The target is a RICIN domain-containing protein from Streptomyces yangpuensis, or possibly one domain of it.

Target sequence: MAGLVTVPAQAAPGNSGTAVSVATQNKWANIGTGKCLDVRAGSLSDSAIIQQFSCKNELHQKFWTEPLLGEPYTFITPGHAALMCVQPTTLDSHGVIVQRSCTHTDGQKWEFVWQNGGALIKNKVSGLCLADAGMPNGSRREVRQLPCTGEAGQLWLNRS

Starting binder, an 86-residue minibinder: MSFEEHKKEVIKKIKKLKKDGQSEESYKELKEKIKEFTEYVKKNDIDKKKITHVSYELQSIYRRAFAGVNADNTLEILELLEEIKK

The predicted pose of the binder on its target:
């Protein structure tokens, strides 16, 4: 199933000296909740909230991940908003995650750390991981950055 | 040429390369424009944040333009675009 082959957000270094960086577009399902990373309301706005929602085939749940050459980081861009990058709003624990105009600064860089059948998605600057934060209604759940624990609510798995 | 004009020329050559099915001539033109931009950046006092941003932006444009396509020179082009921010 070629469409189910996932390229980790971080390409493996060292094939022929440097891994070829390939942009891929995937949904990211939370292992603890079964819900997908989502831009609230499909908004095109700067600072629109990144959350969890029931998994759908919509561009606002399909994120480009673009492994950087020679670095263990990638930028994450919602498929519906090609000039936006996922970033936290603060360096603090429980910080809200948003889409913002890509400035390609370190706060917009994420490391995907594969373990236990999924990936931690860890911010370069805060050192915190995208996590289920519970709340509040049916189809929607919050995402916040939290200290990385490796619990199921912090593990994300790509889906086509 | 200005910083913005150099950027636009590189983007223009990426678009041409996609339109003409990745011809050898279009690869050579793209590489030339990237090297010209790198030389421009090295010879001028350009803000480092701006240089870093444009390098990553051009890499993203290239990667997405050829997502799911076999592009033989992808590593070479990405390395040249990376050179802009050094």
């Amino acid at each position: 199933m070629a469409g189910l082959v996932t390229v980790p957000a971080q390409a493996a270094p060292g094939n022929s000296g440097t891994a070829v960086s390939v942009a891929t577009q995937n949904k990211w399902a939370n292992i603890g909740t079964g819900k997908c990373l989502d831009v609230r309301a499909g908004s095109l706005s700067d600072s629109a909230i990144i959350q969890q929602f029931s998994c759908k085939n919509e561009l606002h749940q399909k994120f480009w991940t673009e492994p950087l050459l020679g670095e263990p980081y990638t930028f994450i861009t919602p498929g519906h908003a090609a000039l936006m990058c996922v970033q936290p709003t603060t360096l603090d624990s429980h910080g809200v995650i948003v889409q913002r105009s890509c400035t390609h600064t370190d706060g917009q860089k994420w490391e995907f750390v594969w373990q236990n059948g999924g990936a931690l998605i860890k911010n370069k600057v805060s050192g915190l991981c995208l996590a289920d934060a519970g709340m509040p209604n049916g189809s929607r759940r919050e995402v916040r950055q939290l200290p990385c624990t490796g619990e199921a609510g912090q593990l994300w798995l790509n889906r086509s | 040429m200005s910083f913005e004009e150099h950027k636009k020329e590189v983007i223009k050559k990426i678009k041409k390369l996609k339109k003409d099915g990745q011809s050898e001539e279009s690869y050579k033109e793209l590489k030339e424009k990237i090297k010209e931009f790198t030389e421009y950046v090295k010879k001028n006092d350009i803000d480092k944040k701006k240089i870093t941003h444009v390098s990553y932006e051009l890499q993203s444009i290239y990667r997405r333009a050829f997502a799911g396509v076999n592009a033989d020179n992808t590593l070479e082009i990405l390395e040249l675009l990376e050179e802009i921010k050094k």

The site on the target is mostly loops, including Val20 to Ala23, Glu66 to Leu69 and Cys102 to His104, along with Trp64 on a strand. All structures and binding outcomes here come from computation, and none has been measured. Every mutation is in the binder, and each variant is compared with the template, the best design so far.

## Position 74

Q: Thr74, on helix 4, rests against target Val20. What does Thr74 to Ile do?

A: Computed binding goes up, and this variant becomes the template. Ile74 lies against target Val22, where a fully nonpolar side chain probably fits better. The salt bridge from binder Arg64 to target Glu66 is lost.

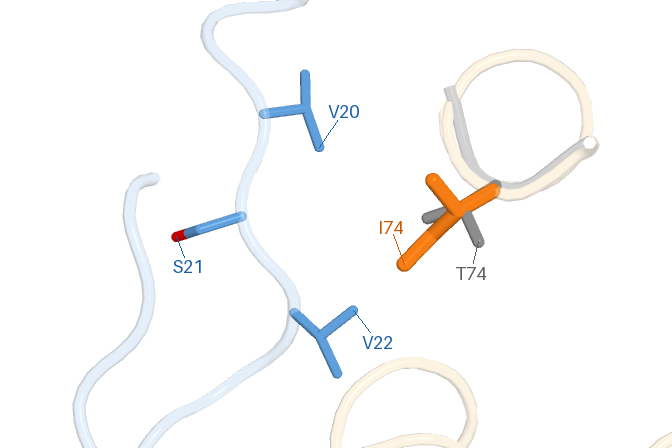
Thr74 to Ile beside target Val20, Ser21 and Val22, with the old side chain gray, the new one orange and target residues blue. Only one of the repeated predictions is pictured each time, with dashes for its possible hydrogen bonds; the description keeps to bonds found in a majority of the models.

## Position 53

Q: His53, on helix 3, contacts target Thr103 and hydrogen-bonds to target His104. How does His53 to Trp fare?

A: It ranks far worse. Trp53 reaches target Cys102 and Thr103 but loses the His104 bond. Although the Arg64 salt bridge returns, binder Tyr56 loses its hydrogen bonds to target Glu71 and Lys109, suggesting that the larger ring disturbs its neighbors.

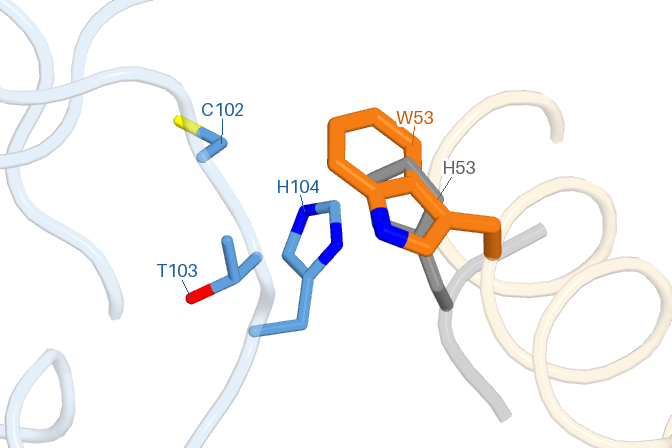
His53 to Trp beside target Cys102, Thr103 and His104.

## Position 63

Q: Arg63, on helix 3, contacts target Ala23 and Glu66 and hydrogen-bonds to the backbone of target Ser21 and Pro67. What about Arg63 to Met?

A: Computed binding is about unchanged, and the template stays. Met63 sits against target Glu66 and Pro67, and the Arg64 salt bridge returns, perhaps offsetting the lost hydrogen bonds.

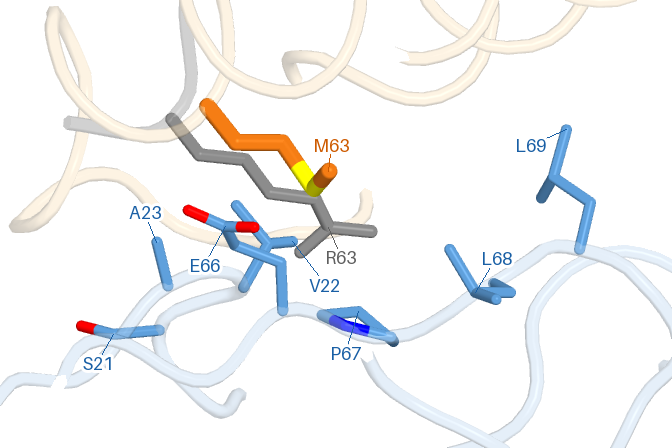
Arg63 to Met beside target Ser21, Ala23, Glu66 and Pro67.

## Position 55

Q: Ser55, on helix 3, has no lasting contact with the target. What follows from Ser55 to Ala?

A: The variant is expected to be a much weaker binder. Ala55 makes no steady contact either, yet the binder shifts and Ile74 leaves target Val22. The contacts do not explain the shift.

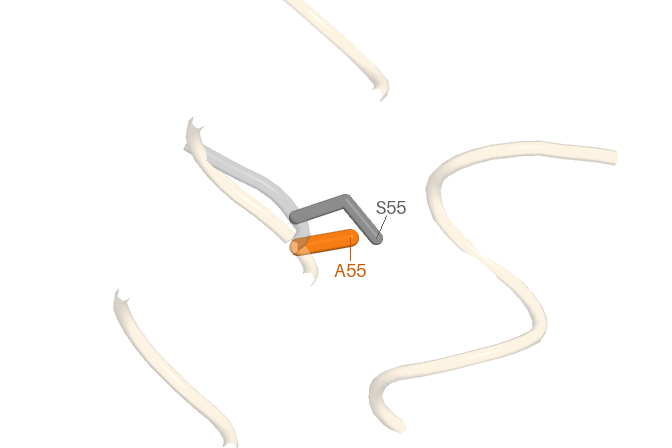
Ser55 to Ala, with no target residue close enough to draw.

## Positions 53, 56, 57 and 66

Q: On helix 3, His53 engages target Thr103 and His104, while Tyr56 lies against target Leu68, Phe75 and His104 and hydrogen-bonds to target Glu71 and Lys109. Glu57 and Phe66 graze target His104 and Val22, respectively. What happens with His53 to Thr, Tyr56 to Thr, Glu57 to Tyr and Phe66 to Ile together?

A: The variant ranks far worse and cannot be placed reliably on the target. Removing the rings at 53 and 56 is a plausible cause, but no mutation is isolated.

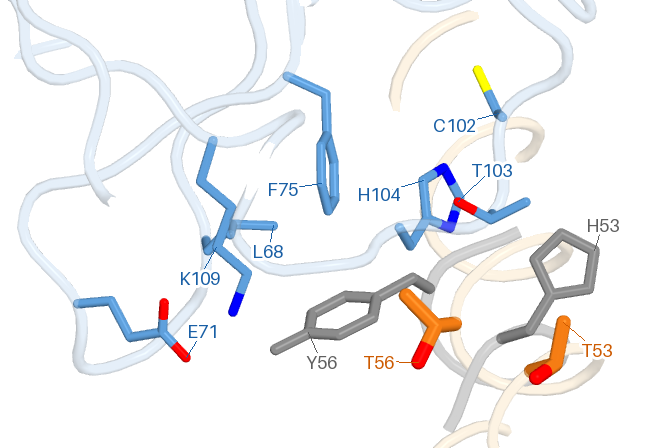
Tyr56 to Thr and His53 to Thr near target Leu68, Glu71, Phe75, His104 and Lys109.

## Position 60

Q: Ser60, on helix 3, hydrogen-bonds to target Glu66. How does Ser60 to Lys compare?

A: Computed binding goes down sharply, and the binder's position becomes uncertain. Lysine could pair with glutamate in principle, but may be too long for this space.

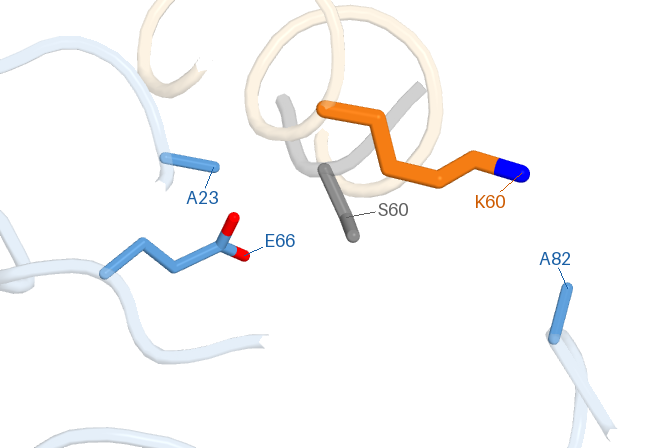
Ser60 to Lys, overlaid on the template's pose, near target Ala23, Glu66 and Ala82.

## Positions 57, 63, 75 and 78

Q: Glu57 grazes target His104, and Arg63 meets target Ser21, Ala23, Glu66 and Pro67. On helix 4, Leu75 brushes target Leu69 and Leu78 rests on it. What comes of combining Glu57 to Gln, Arg63 to Met, Leu75 to Ile and Leu78 to Val?

A: This variant ranks better, and all four mutations enter the template. Met63 lies against target Val22, Glu66 and Pro67, Gln57 skims target Leu83 and His104, and Ile75 and Val78 make no steady contact. Binder His53 gains hydrogen bonds involving backbone atoms with target Cys102 and His104, and the Arg64 salt bridge returns. Met63 alone made little difference, so the gain presumably involves the other mutations.

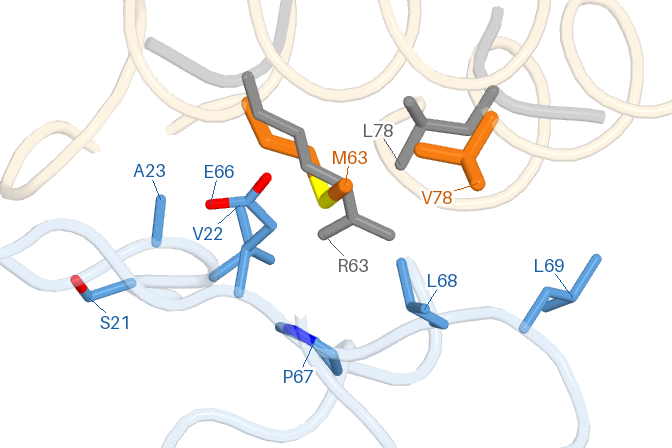
Arg63 to Met and Leu78 to Val near target Val22, Glu66, Pro67 and Leu69.

## Position 45

Q: Asp45 sits in a loop, without steady target contact. What does Asp45 to Lys do?

A: It ranks far worse, with no dependable placement. The contacts offer no explanation, though reversing the charge might unsettle the binder itself.

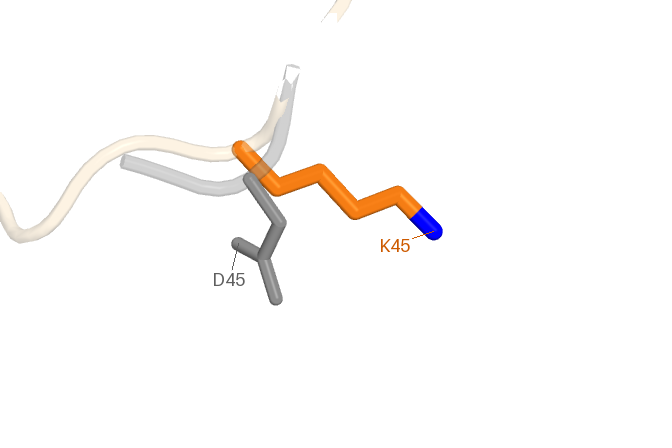
Asp45 to Lys, overlaid on the template's pose, with no target residue nearby.

## Position 71

Q: Ala71, on helix 4, makes no regular contact with the target. How does Ala71 to Asp fare?

A: A much weaker binder is expected, and its position is unresolved. No lost contact accounts for this, but aspartate is generally less favorable within helices than alanine.

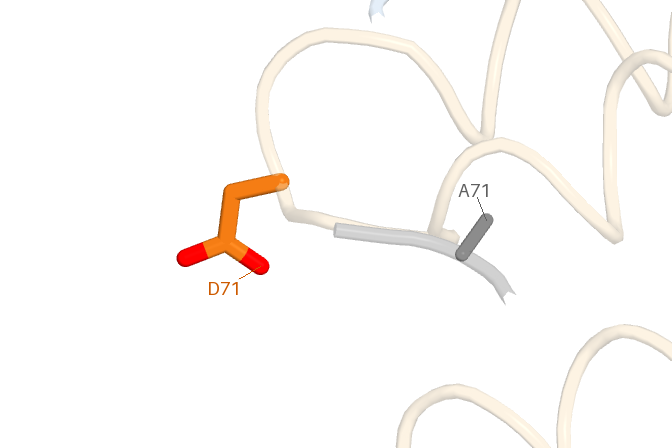
Ala71 to Asp, overlaid on the template's pose, with no target residue nearby.

## Position 70

Q: Asn70, in the loop before helix 4, has no persistent target contact. What about Asn70 to Val?

A: The ranking hardly moves, so Asn70 stays. Val70 also finds no steady partner, which may be why the swap matters little.

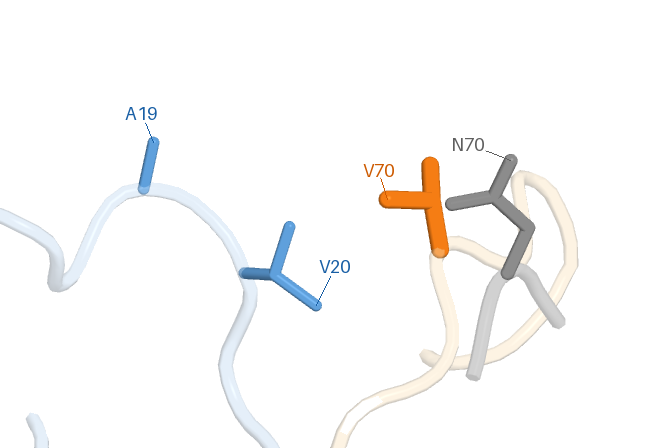
Asn70 to Val near target Ala19 and Val20.

## Position 63 again

Q: Met63 lies against target Val22, Glu66 and Pro67. What happens with Met63 to Arg, restoring the original residue?

A: Computed binding goes down steeply. The binder shifts, Arg63 only brushes target Thr77 and Ala82, and binder His53 loses its bond to target Cys102. Since these residues were interchangeable earlier, the preference for methionine apparently depends on the accompanying mutations at 57, 75 and 78.

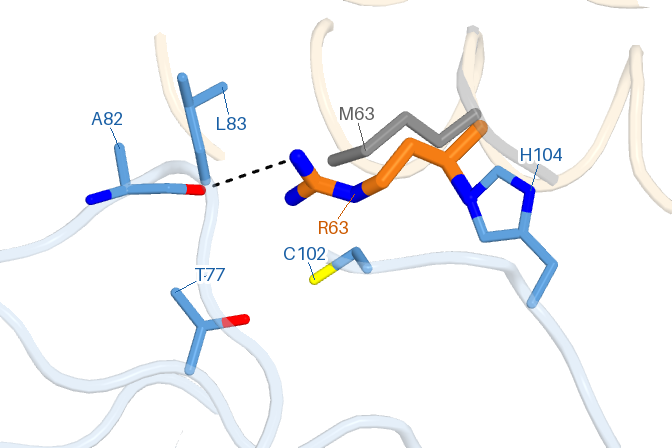
Met63 to Arg, with the old binder overlaid on the new pose, near target Thr77, Ala82 and His104.

## Position 60 again

Q: Ser60 still hydrogen-bonds to target Glu66. How does Ser60 to Val compare?

A: It ranks about level and is not carried forward. Val60 rests against target Glu66, binder Gln57 settles against target His104, and binder His53 trades its bond to the target's Cys102 backbone for one to Thr103. Taken with the lysine result, this suggests that compactness matters more than hydrogen bonding here.

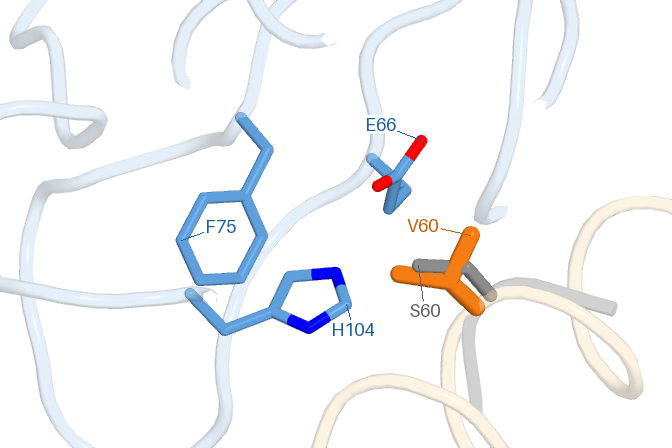
Ser60 to Val beside target Glu66, Phe75 and His104.

## Positions 63, 67, 69 and 75

Q: Met63 contacts target Val22, Glu66 and Pro67, and loop residue Ala67 contacts target Ala23 and Trp64. Val69 and Ile75 have no steady target partners. What follows from Met63 to Glu, Ala67 to Thr, Val69 to Leu and Ile75 to Ser?

A: The combination ranks far worse and has no reliable placement. Glu63 might repel target Glu66, and Thr67 might crowd target Trp64, but their effects cannot be separated from the rest.

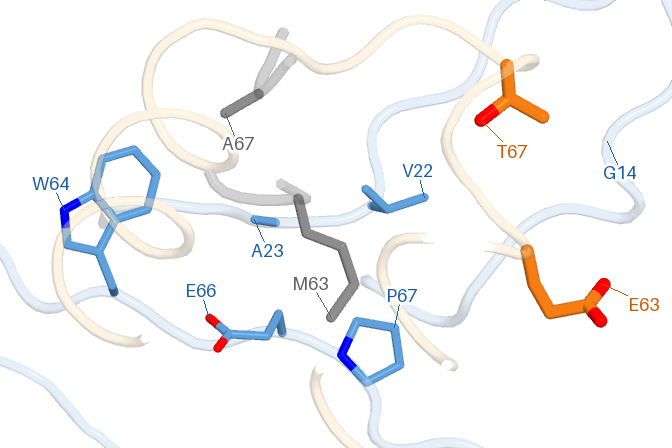
Met63 to Glu and Ala67 to Thr, overlaid on the template's pose, near target Val22, Ala23, Trp64 and Glu66.

## Position 74 again

Q: Ile74 lies against target Val22. What does Ile74 to Phe do?

A: Computed binding goes down a long way, leaving the binder's position in doubt. A spot that takes threonine and favors isoleucine probably lacks room for an aromatic ring.

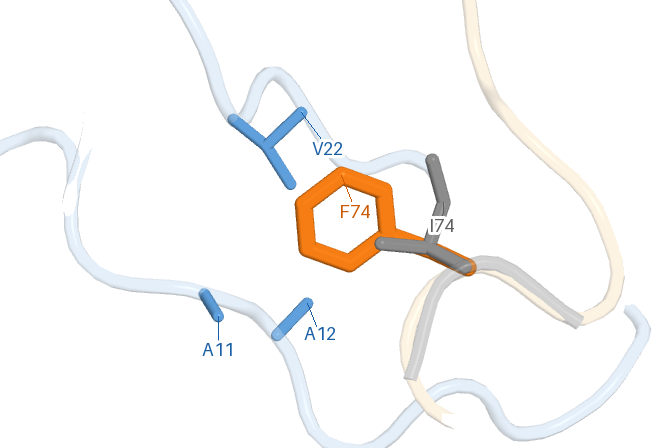
Ile74 to Phe, overlaid on the template's pose, near target Ala11, Ala12 and Val22.

## Position 17

Q: Leu17, on helix 1, has no lasting target contact. How does Leu17 to Asn fare?

A: The variant is expected to be a stronger binder and becomes the template. Asn17 also stays clear of the target, while binder Val78 gains contact with target Leu69 and binder His53 loses its bond to target Cys102. The effect is presumably indirect, and the contacts do not reveal its cause.

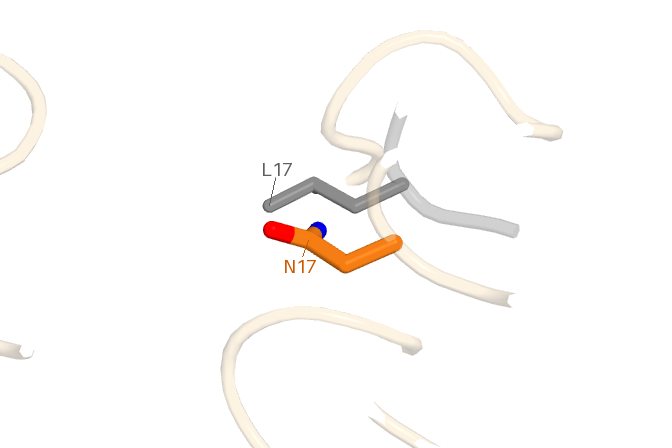
Leu17 to Asn, with no target residue close enough to draw.

## Position 64

Q: Arg64, on helix 3, lies against target Trp64, forms a salt bridge with target Glu66, and hydrogen-bonds to target Thr77 and the Ala82 backbone. What about Arg64 to Thr?

A: It ranks far worse, and no clear binding position emerges. Short, neutral threonine probably cannot span these partners.

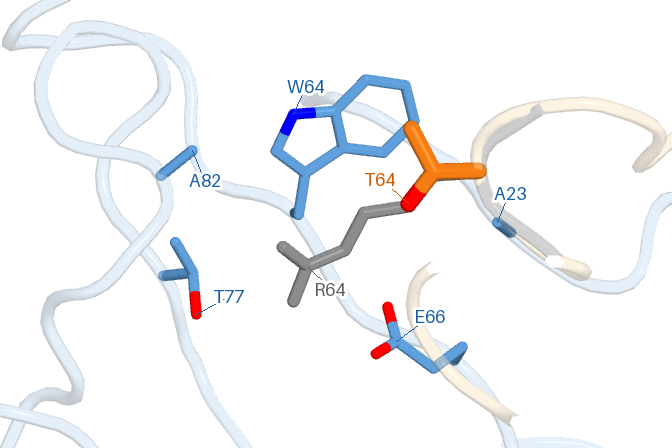
Arg64 to Thr, overlaid on the template's pose, near target Trp64, Glu66, Thr77 and Ala82.

## Position 56

Q: Tyr56 nestles among target Leu68, Phe75, His104 and Lys109, hydrogen-bonding to target Glu71 and Lys109. What comes of Tyr56 to Arg?

A: Computed binding goes down heavily, and the placement is unreliable. Arginine lacks the aromatic ring that seems to suit this patch, and may also repel target Lys109.

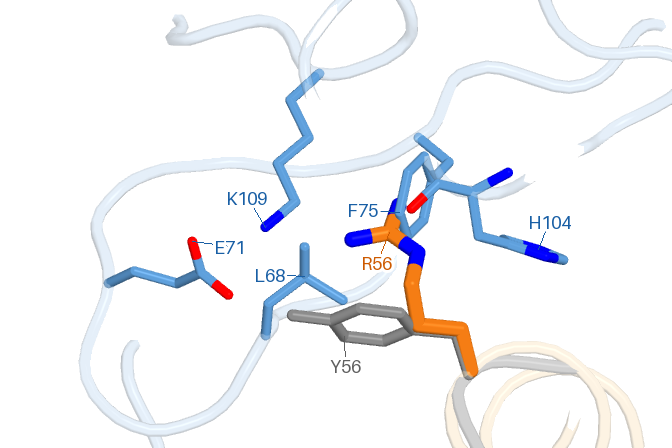
Tyr56 to Arg, overlaid on the template's pose, near target Leu68, Glu71, Phe75, His104 and Lys109.

## Position 64 again

Q: Arg64 still engages target Trp64, Glu66, Thr77 and Ala82. How does Arg64 to Met compare?

A: This variant is expected to be a far weaker binder, with no settled position. Methionine is long but uncharged, so together with threonine it suggests that arginine's charged, hydrogen-bonding tip matters.

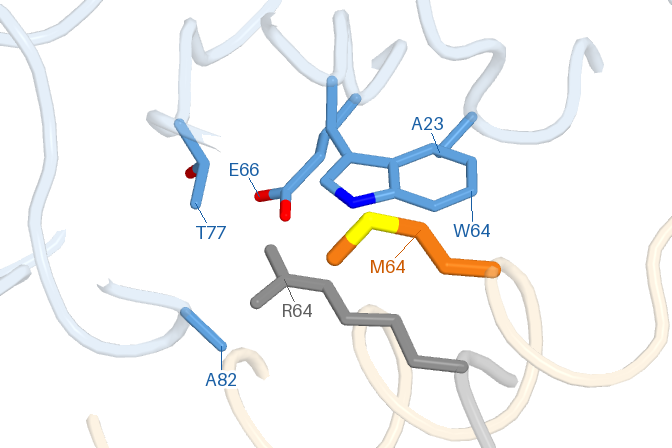
Arg64 to Met near target Trp64, Glu66, Thr77 and Ala82.

## What the predictions favor

The best design carries Leu17 to Asn, Glu57 to Gln, Arg63 to Met, Thr74 to Ile, Leu75 to Ile and Leu78 to Val. It ranks far better than the start, and its modelled interface is confident.

Final sequence: MSFEEHKKEVIKKIKKNKKDGQSEESYKELKEKIKEFTEYVKKNDIDKKKITHVSYQLQSIYMRAFAGVNADNIIEIVELLEEIKK

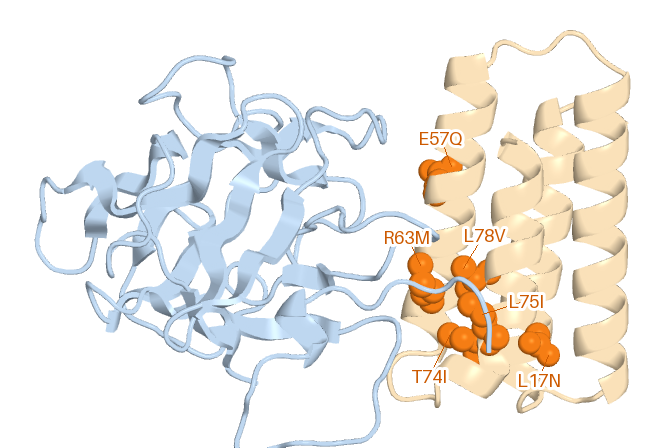
The final complex, with the target pale blue, the binder pale orange and side chains that differ from the start as orange spheres.

The predictions favor an interface carried by helix 3: histidine at 53 for target Thr103 and His104, tyrosine at 56 for the patch around target Phe75, and arginine at 64 for target Trp64, Glu66, Thr77 and Ala82. Position 60 suits a compact residue beside target Glu66. In the improved background, position 63 prefers methionine, which shares target Val22 with a medium-sized nonpolar residue at 74, best filled by isoleucine among those tried.

Other contacts are not tested individually: binder Ala67 meets target Trp64, binder Gly68 hydrogen-bonds through its backbone to target Ser21, binder Ile75 touches target Leu4, and binder Val78 and Glu82 flank target Leu69.

The predictions disfavor bulkier side chains at 53 and 74, lysine at 60, and the tested replacements for Tyr56 and Arg64. They also disfavor lysine at 45, alanine at 55 and aspartate at 71, so a position without steady target contacts is not necessarily free to change.